# A minibinder on two strand edges of a Halobacteriales chaperone

The binder covers two strand edges of a molecular chaperone from Halobacteriales, along with the largely hydrophobic surface between them. All structures and binding outcomes here come from computation, not measurement.

Target sequence: MRREIEAFGDALVGRAGRLAGRAQERHPLPNDLLESDDAYLVVFDAPDVDIDDVQVRFAEGTVHVRIDRTREHREGFEMRFPGRGMTLDGHVDLPTGVTVDPAGASAKLTDTGVLRIEIPKVDDPDDGPVRIPTDEPVDEPDPIDPDEGTDDPDAYDPDGN

Starting binder: PPPLSFKIRQFERDGRPMYRVRGRLNGRPAVFDMPAPIDPDDPNAVYIDFGEIQRALEEELAR

Computed backbone of the complex, before any changes:
């Protein structure tokens, strides 16, 4: 009797945990949106994230984030209530009226699980270095741009300079 | 997982989209080029796969 009641109770608790986890997965991740003169910064909480499964997509003025996380297996422990969602999504609509350049985006995932995505406004913050035409590839995208790693002023190349 | 940061710059080489990545994995910096991933449902979207960036950084740092 006692063993069968405990087995039934364990199954019920496990099912409730899975339902709670799925509920979390349906809610968009909260975000902060910050703005400077030169960029937008989007911040998500992404604790316990498997970095292999973090994806960011920029389309039509919106930043989309998808993250996965996996449960740590702990020797000697048994899962009773799997209540955390594992696949989480979020998005941010950037303000209209400001043109952005997602092709020059920066991103950081901190060791505390904070995901930061910086999207420059049209005047790329690297605009100054982009104006180093000496070693710049000829396919400069735009008169204001050539800001490539090969154009780094402290990366002196004796054969060309 | 170790901290990861990076900046991308999209460009085109031989008609193919590319990223120049300036990245840092667990404090170790690298600069390299990689093919830009393409979303087949929206080929004009800028798409960033952190796993691909991390693997490319790890390969560059192992040189």
């Amino acid at each position: 009797m006692r063993r069968e009641i405990e087995a039934f109770g364990d199954a019920l608790v496990g099912r409730a945990g899975r339902l709670a986890g799925r509920a979390q997965e349906r809610h968009p991740l909260p975000n902060d949106l910050l703005e400077s003169d030169d960029a937008y910064l989007v911040v998500f909480d992404a604790p316990d994230v498997d970095i292999d499964d973090v994806q960011v997509r920029f389309a039509e003025g919106t930043v989309h984030v998808r993250i996965d996380r996996t449960r740590e297996h702990r020797e000697g422990f048994e899962m009773r209530f799997p209540g955390r969602g594992m696949t989480l999504d979020g998005h941010v609509d950037l303000p209209t009226g400001v043109t952005v350049d997602p092709a020059g985006a920066s991103a950081k995932l901190t060791d505390t699980g904070v995901l930061r995505i910086e999207i420059p406004k049209v005047d790329d913050p690297d605009d100054g270095p982009v104006r180093i035409p000496t070693d710049e590839p000829v396919d400069e995208p735009d008169p204001i741009d050539p800001d490539e790693g090969t154009d780094d002023p402290d990366a002196y190349d004796p054969d060309g300079n | 997982p170790p901290p990861l940061s990076f900046k991308i710059r999209q460009f085109e080489r031989d008609g193919r989209p590319m990223y120049r990545v300036r990245g840092r994995l667990n404090g170790r910096p690298a600069v390299f080029d990689m093919p830009a991933p393409i979303d087949p449902d929206d080929p004009n979207a800028v798409y960033i796969d952190f796993g691909e960036i991390q693997r490319a950084l790890e390969e560059e740092l192992a040189r």

Binder strand 1 makes backbone hydrogen bonds along target A103 to L109, while strand 4 and the start of helix 1 pair with target V54 to F58.

## Strand 4 and the neighbouring loops

Of the starting design and the Q10R+V46I variant, the better predicted binder is the starting design. There, binder Q10 hydrogen bonds to target A103 through its backbone, and binder V46 lies against target F58, P102 and A103. The variant cannot be placed reliably, so its contacts offer no explanation.

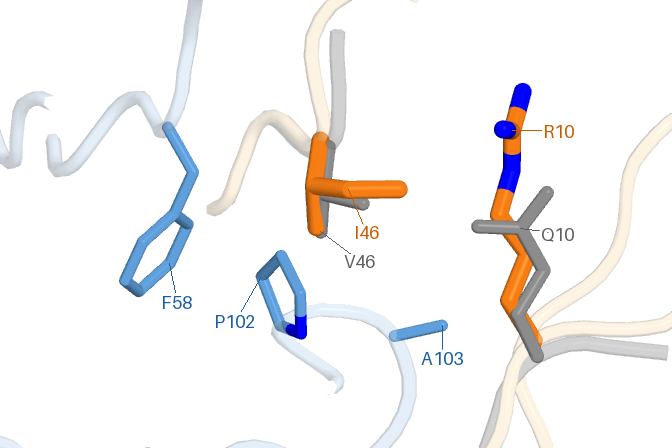
Q10R+V46I beside target F58, P102 and A103, with old side chains gray, new ones orange and target residues blue. The close-ups each come from a single predicted structure, whose polar contacts are dashed; a bond that most other predictions lack is treated as absent in the text.

The P3S form is predicted to grip the target less tightly. Binder P3 rests on target D111, just ahead of strand 1, and with serine no dependable pose emerges. Proline restricts the backbone, so replacing it may loosen this loop.

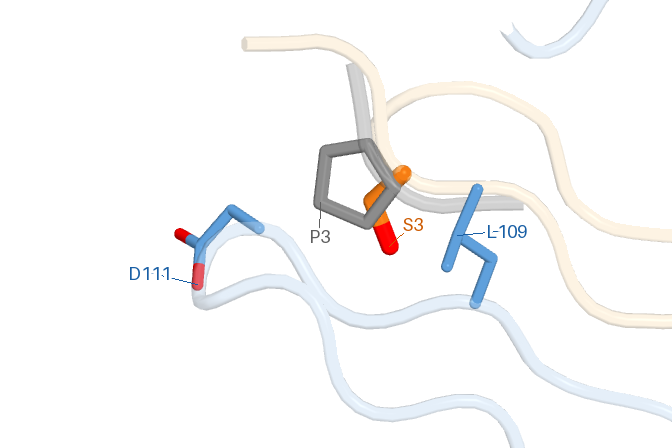
P3S overlaid on the earlier pose, near target L109 and D111.

Carrying R20H+A45V, the binder is expected to be stronger than the starting design. Binder position 20, on strand 2, has no steady target contact before or after. In the loop before strand 4, A45 touches target R57, whereas V45 meets target A59 in a shifted pose. The larger hydrophobic side chain may help, but neither mutation is tested alone. Both are carried forward.

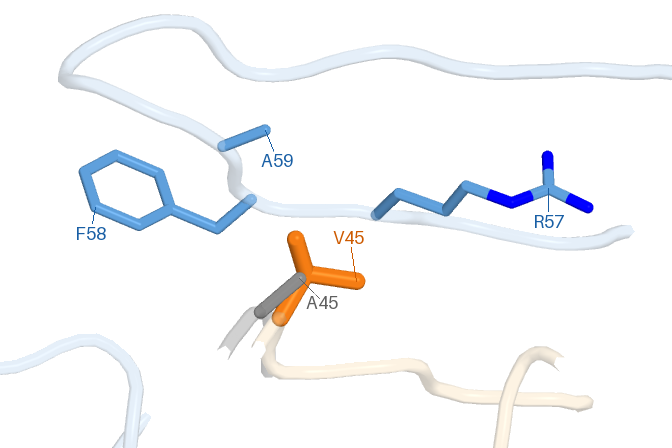
A45V beside target R57, F58 and A59.

Between the best design so far and its K7Y+V46F variant, the prediction favors the former by a wide margin. Binder K7 hydrogen bonds to the backbone of target G104 and touches target S106, while Y7 only leans on G104. Binder F46 keeps valine's partners, but the pose moves, separating binder P2 from target I51 and binder I8 from target A103. The added bulk may disturb the seating of strand 1.

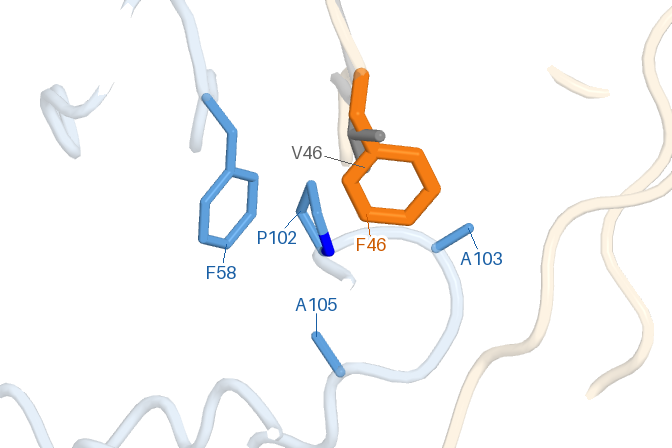
V46F near target F58, P102, A103 and A105, with the old binder overlaid on the new pose.

## Helix 1 and the surface between the strands

The R9W+F50D form is modelled to hold the target far less tightly. Binder R9, on strand 1, only grazes target A103 and G104, but binder F50 nestles among target I51, V54, V56, A107, L109 and L115. The variant has no reliable pose. Burying a carboxylate in that hydrophobic pocket is the likelier problem, though W9 may contribute.

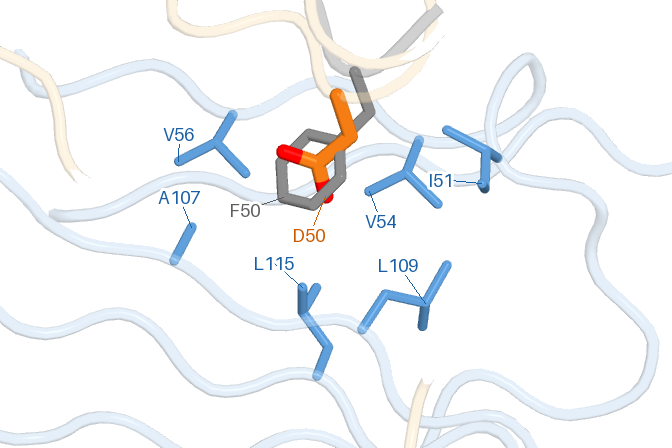
F50D overlaid on the earlier pose, among target I51, V54, V56, A107, L109 and L115.

With P3V+F50V, the binder is predicted to be much weaker than the best design so far, and again its placement is uncertain. Valine is hydrophobic but probably too short to fill the pocket F50 occupies. The binder also loses the proline resting on target D111, so the blame cannot be apportioned.

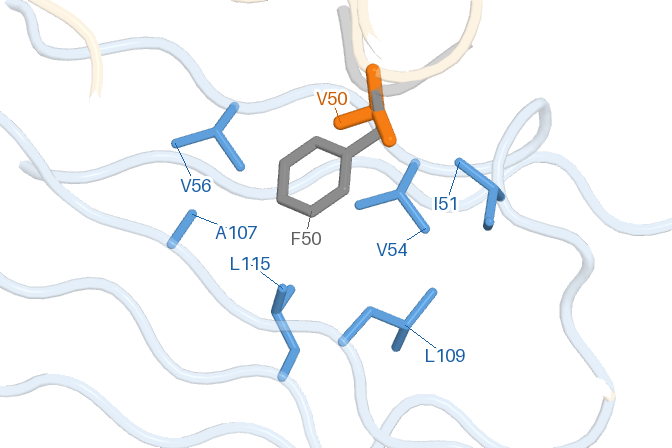
F50V overlaid on the earlier pose, among target I51, V54, V56, A107, L109 and L115.

Set against the S5L+G51M variant, the best design so far is by far the better computed binder. Binder S5 lies against target K108, and binder G51, in helix 1, just brushes target I51 and D52. Methionine might crowd that approach, and leucine may suit the lysine less well than serine does, but there is no trustworthy pose to check.

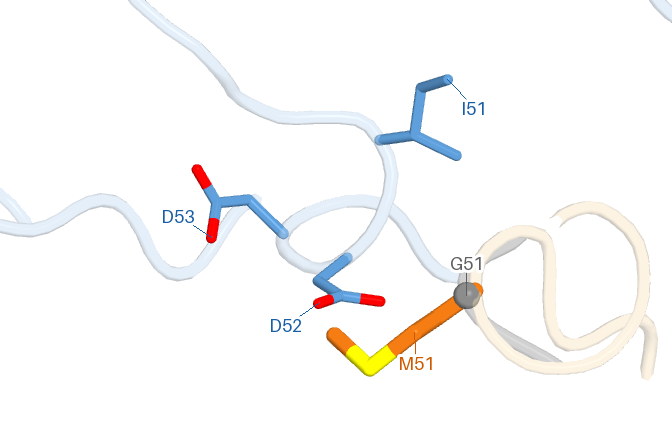
G51M overlaid on the earlier pose, near target I51, D52 and D53.

## The rim from target I51 to R57

The Y47Q+D49E form has a looser predicted grip. On strand 4, binder Y47 lies over target Q55 and R57 and hydrogen bonds to Q55. Q47 keeps the packing, while the hydrogen bond passes to binder E49, whose shorter predecessor hardly reaches the target. Binder V45 and G51 gain contacts, but binder P2 leaves target I51 and binder K7 loses its bond to target G104, losses that may outweigh the gains.

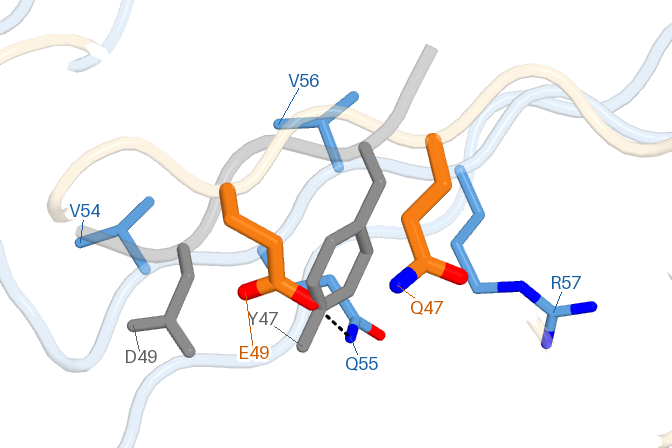
Y47Q+D49E beside target V54, Q55, V56 and R57.

Carrying P2Y+Q54I, the binder is expected to be far weaker than the best design so far. Binder P2, in the N-terminal loop, and binder Q54, in helix 1, both touch target I51. A large ring and a branched side chain may fit poorly around it, although the variant cannot be positioned with confidence.

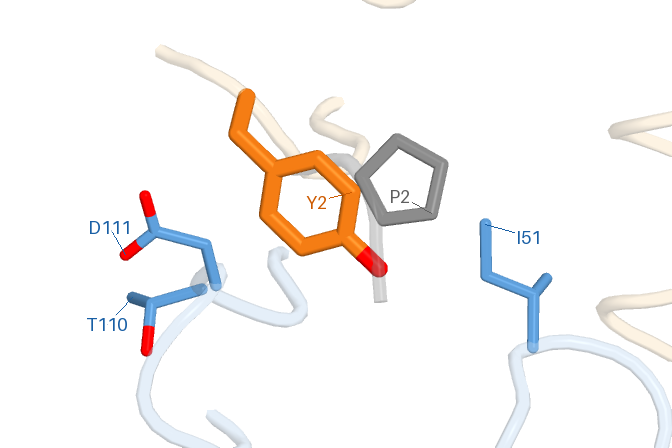
P2Y overlaid on the earlier pose, near target I51, T110 and D111.

Of the best design so far and the Y47I variant, the better predicted binder is the variant. Binder I47 gives up the hydrogen bond to target Q55 but still covers Q55 and R57. Binder V45 now touches target R57, while binder D42 comes near the like-charged target E60. Isoleucine favors strand conformations, so it may steady strand 4 enough to offset those costs. Y47I is kept.

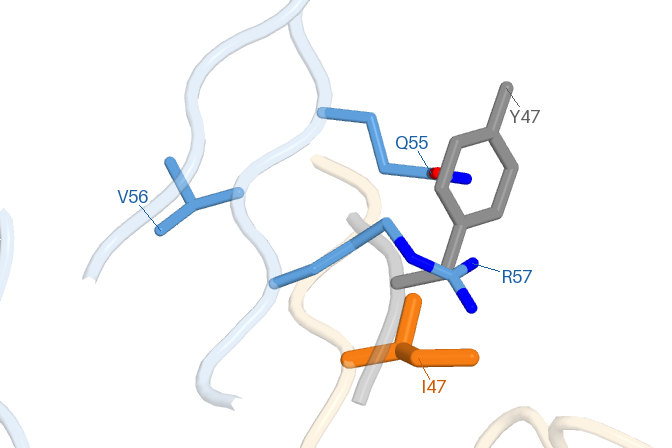
Y47I beside target Q55, V56 and R57.

## The two ends of strand 1

On this background, the Q10R+V46I form is computed to grip more tightly. Binder R10 keeps the backbone bond and packing with target A103. Binder I46 keeps the backbone bond to target F58 and the contacts with F58, P102 and A103, perhaps filling that patch better, though unchanged partners leave the gain unexplained. The same pair hurts the starting design, so its effect depends on the mutations added since. Both are carried forward.

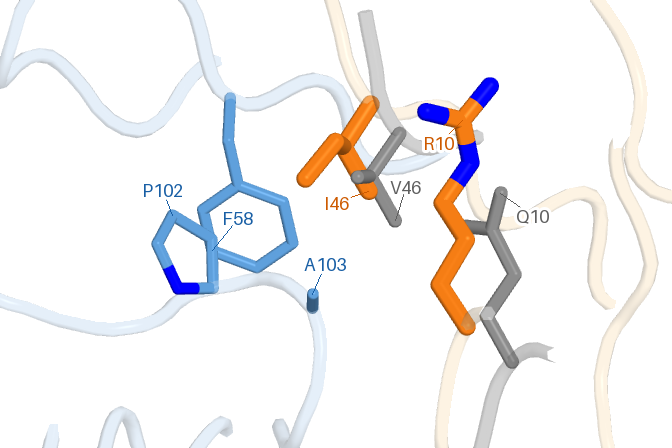
Q10R+V46I beside target F58, P102 and A103.

With P3S+L57Y, the binder is predicted to be weaker than the best design so far. Binder P3 now rests on target T110, and S3 touches both T110 and D111. Binder position 57, in helix 1, makes no steady contact either way. The pose shifts and binder F50 loses target V56, which suggests a less snug pocket.

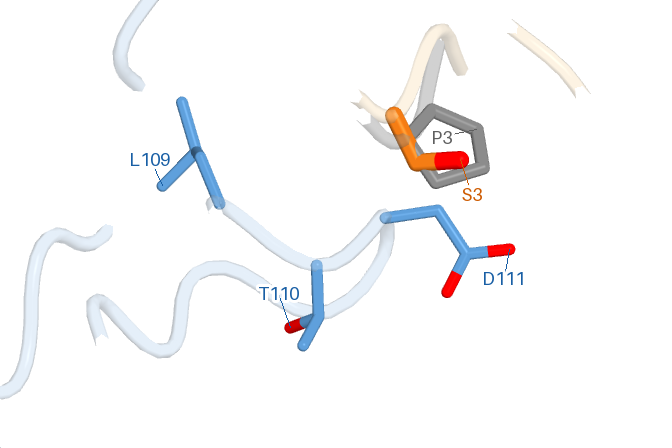
P3S near target L109, T110 and D111, with the old binder overlaid on the new pose.

Between the best design so far and the variant with P3S alone, the better modelled binder is the former. Serine touches target T110 just as proline does, so the contacts do not explain the drop. Every design with S3 fares worse, which is consistent with a role for proline's stiffness.

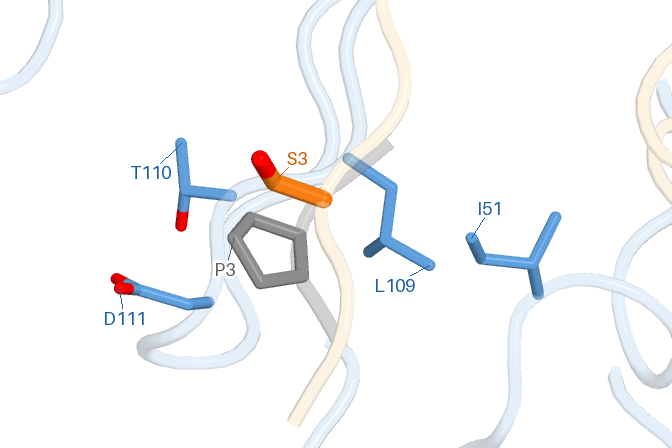
P3S near target I51, L109, T110 and D111.

## The patch around target F58

The V45Y+I46E form is predicted to grip far less tightly. It replaces the binder's valine on target R57 and its isoleucine on target F58, P102 and A103, and no credible pose results. Glutamate would probably pay heavily to shed water on that nonpolar patch, though the bulky tyrosine may also matter.

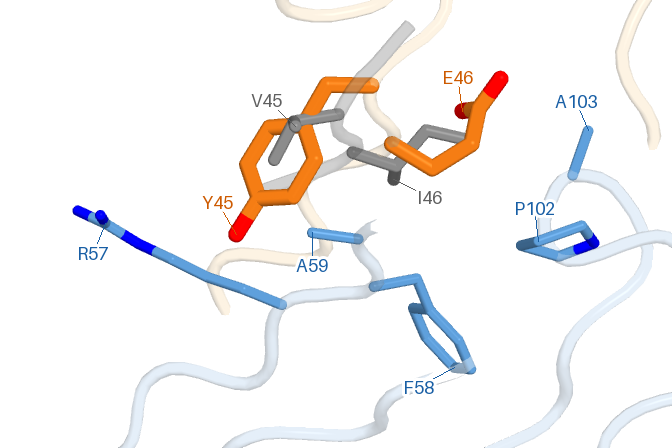
V45Y+I46E near target R57, F58, A59, P102 and A103.

Carrying L25F+I46T, the binder is expected to be weaker than the best design so far. On strand 2, binder F25 settles against target I51, which leucine only skims. Binder R55 gains a salt bridge to target D52, but binder P2 loses target I51. Binder T46 keeps the backbone bond and its hold on target F58 and P102 but no longer reaches A103, suggesting that a smaller, more polar residue covers the patch less well.

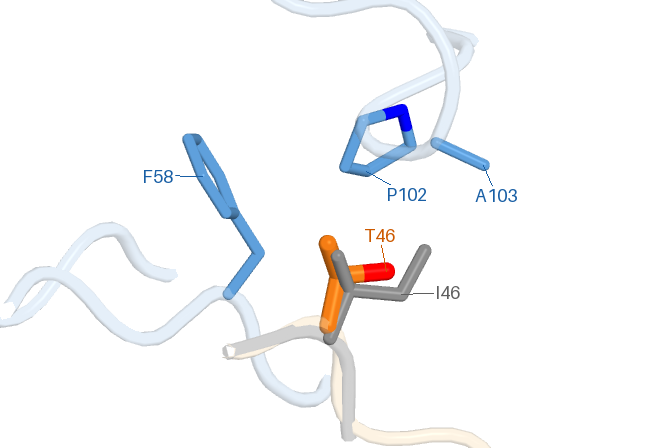
I46T near target F58, P102 and A103, with the old binder overlaid on the new pose.

Of the best design so far and the V45A+I48F variant, the former is much the better predicted binder. Binder A45 still touches target R57. Binder F48 keeps its backbone bond and extends its packing from target F58 to V56, A105 and A107, and salt bridges form elsewhere. Yet the pose shifts, taking binder P2 off target I51 and binder I8 off target G104. The ring may act as a wedge, though the loss of V45 could also contribute.

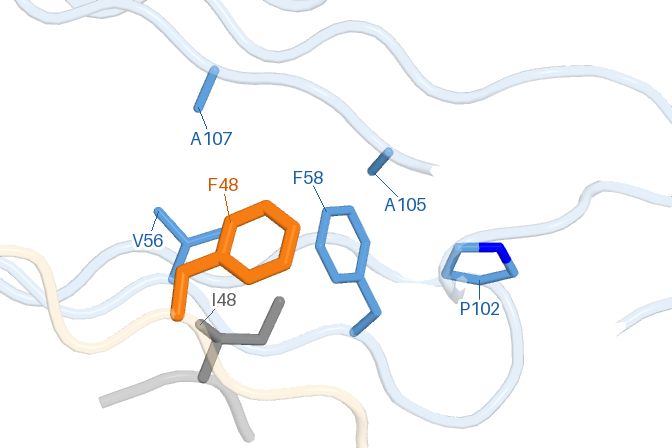
I48F among target V56, F58, P102, A105 and A107.

## The whole interface

The best design overall carries Q10R+R20H+A45V+V46I+Y47I. It is predicted to bind far better than the starting design, with a confidently modelled interface.

Final binder: PPPLSFKIRRFERDGRPMYHVRGRLNGRPAVFDMPAPIDPDDPNVIIIDFGEIQRALEEELAR

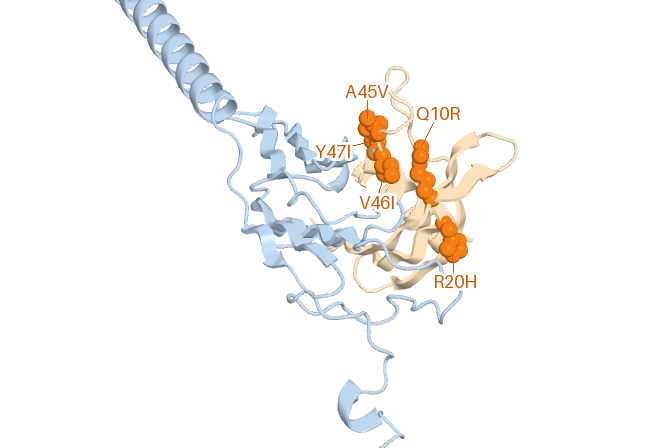
The final complex, with the target pale blue, the binder pale orange and side chains that differ from the start as orange spheres.

The predictions favor a binder that pairs with both target strand edges, through the backbones of binder positions 4, 6, 8 and 10 on one side and 46, 48 and 50 on the other. Between the edges they favor closely fitted hydrophobic side chains: binder F50 in the pocket by target V54 and L109, and isoleucines at binder 46 and 48 against target F58. At the margins they favor binder I47 over target Q55 and R57 and proline at binder 3. Binder P2, K7, V45 and G51 also look worth keeping, though they are changed only alongside other positions.

The designs to avoid, by these predictions, put a negative charge at binder 46 or 50, a small side chain at 50, or an aromatic ring at 46 or 48, although each of these changes is seen only with a second mutation. Extra contacts appear to be worth little when they displace the binder's N-terminal loop and first strand.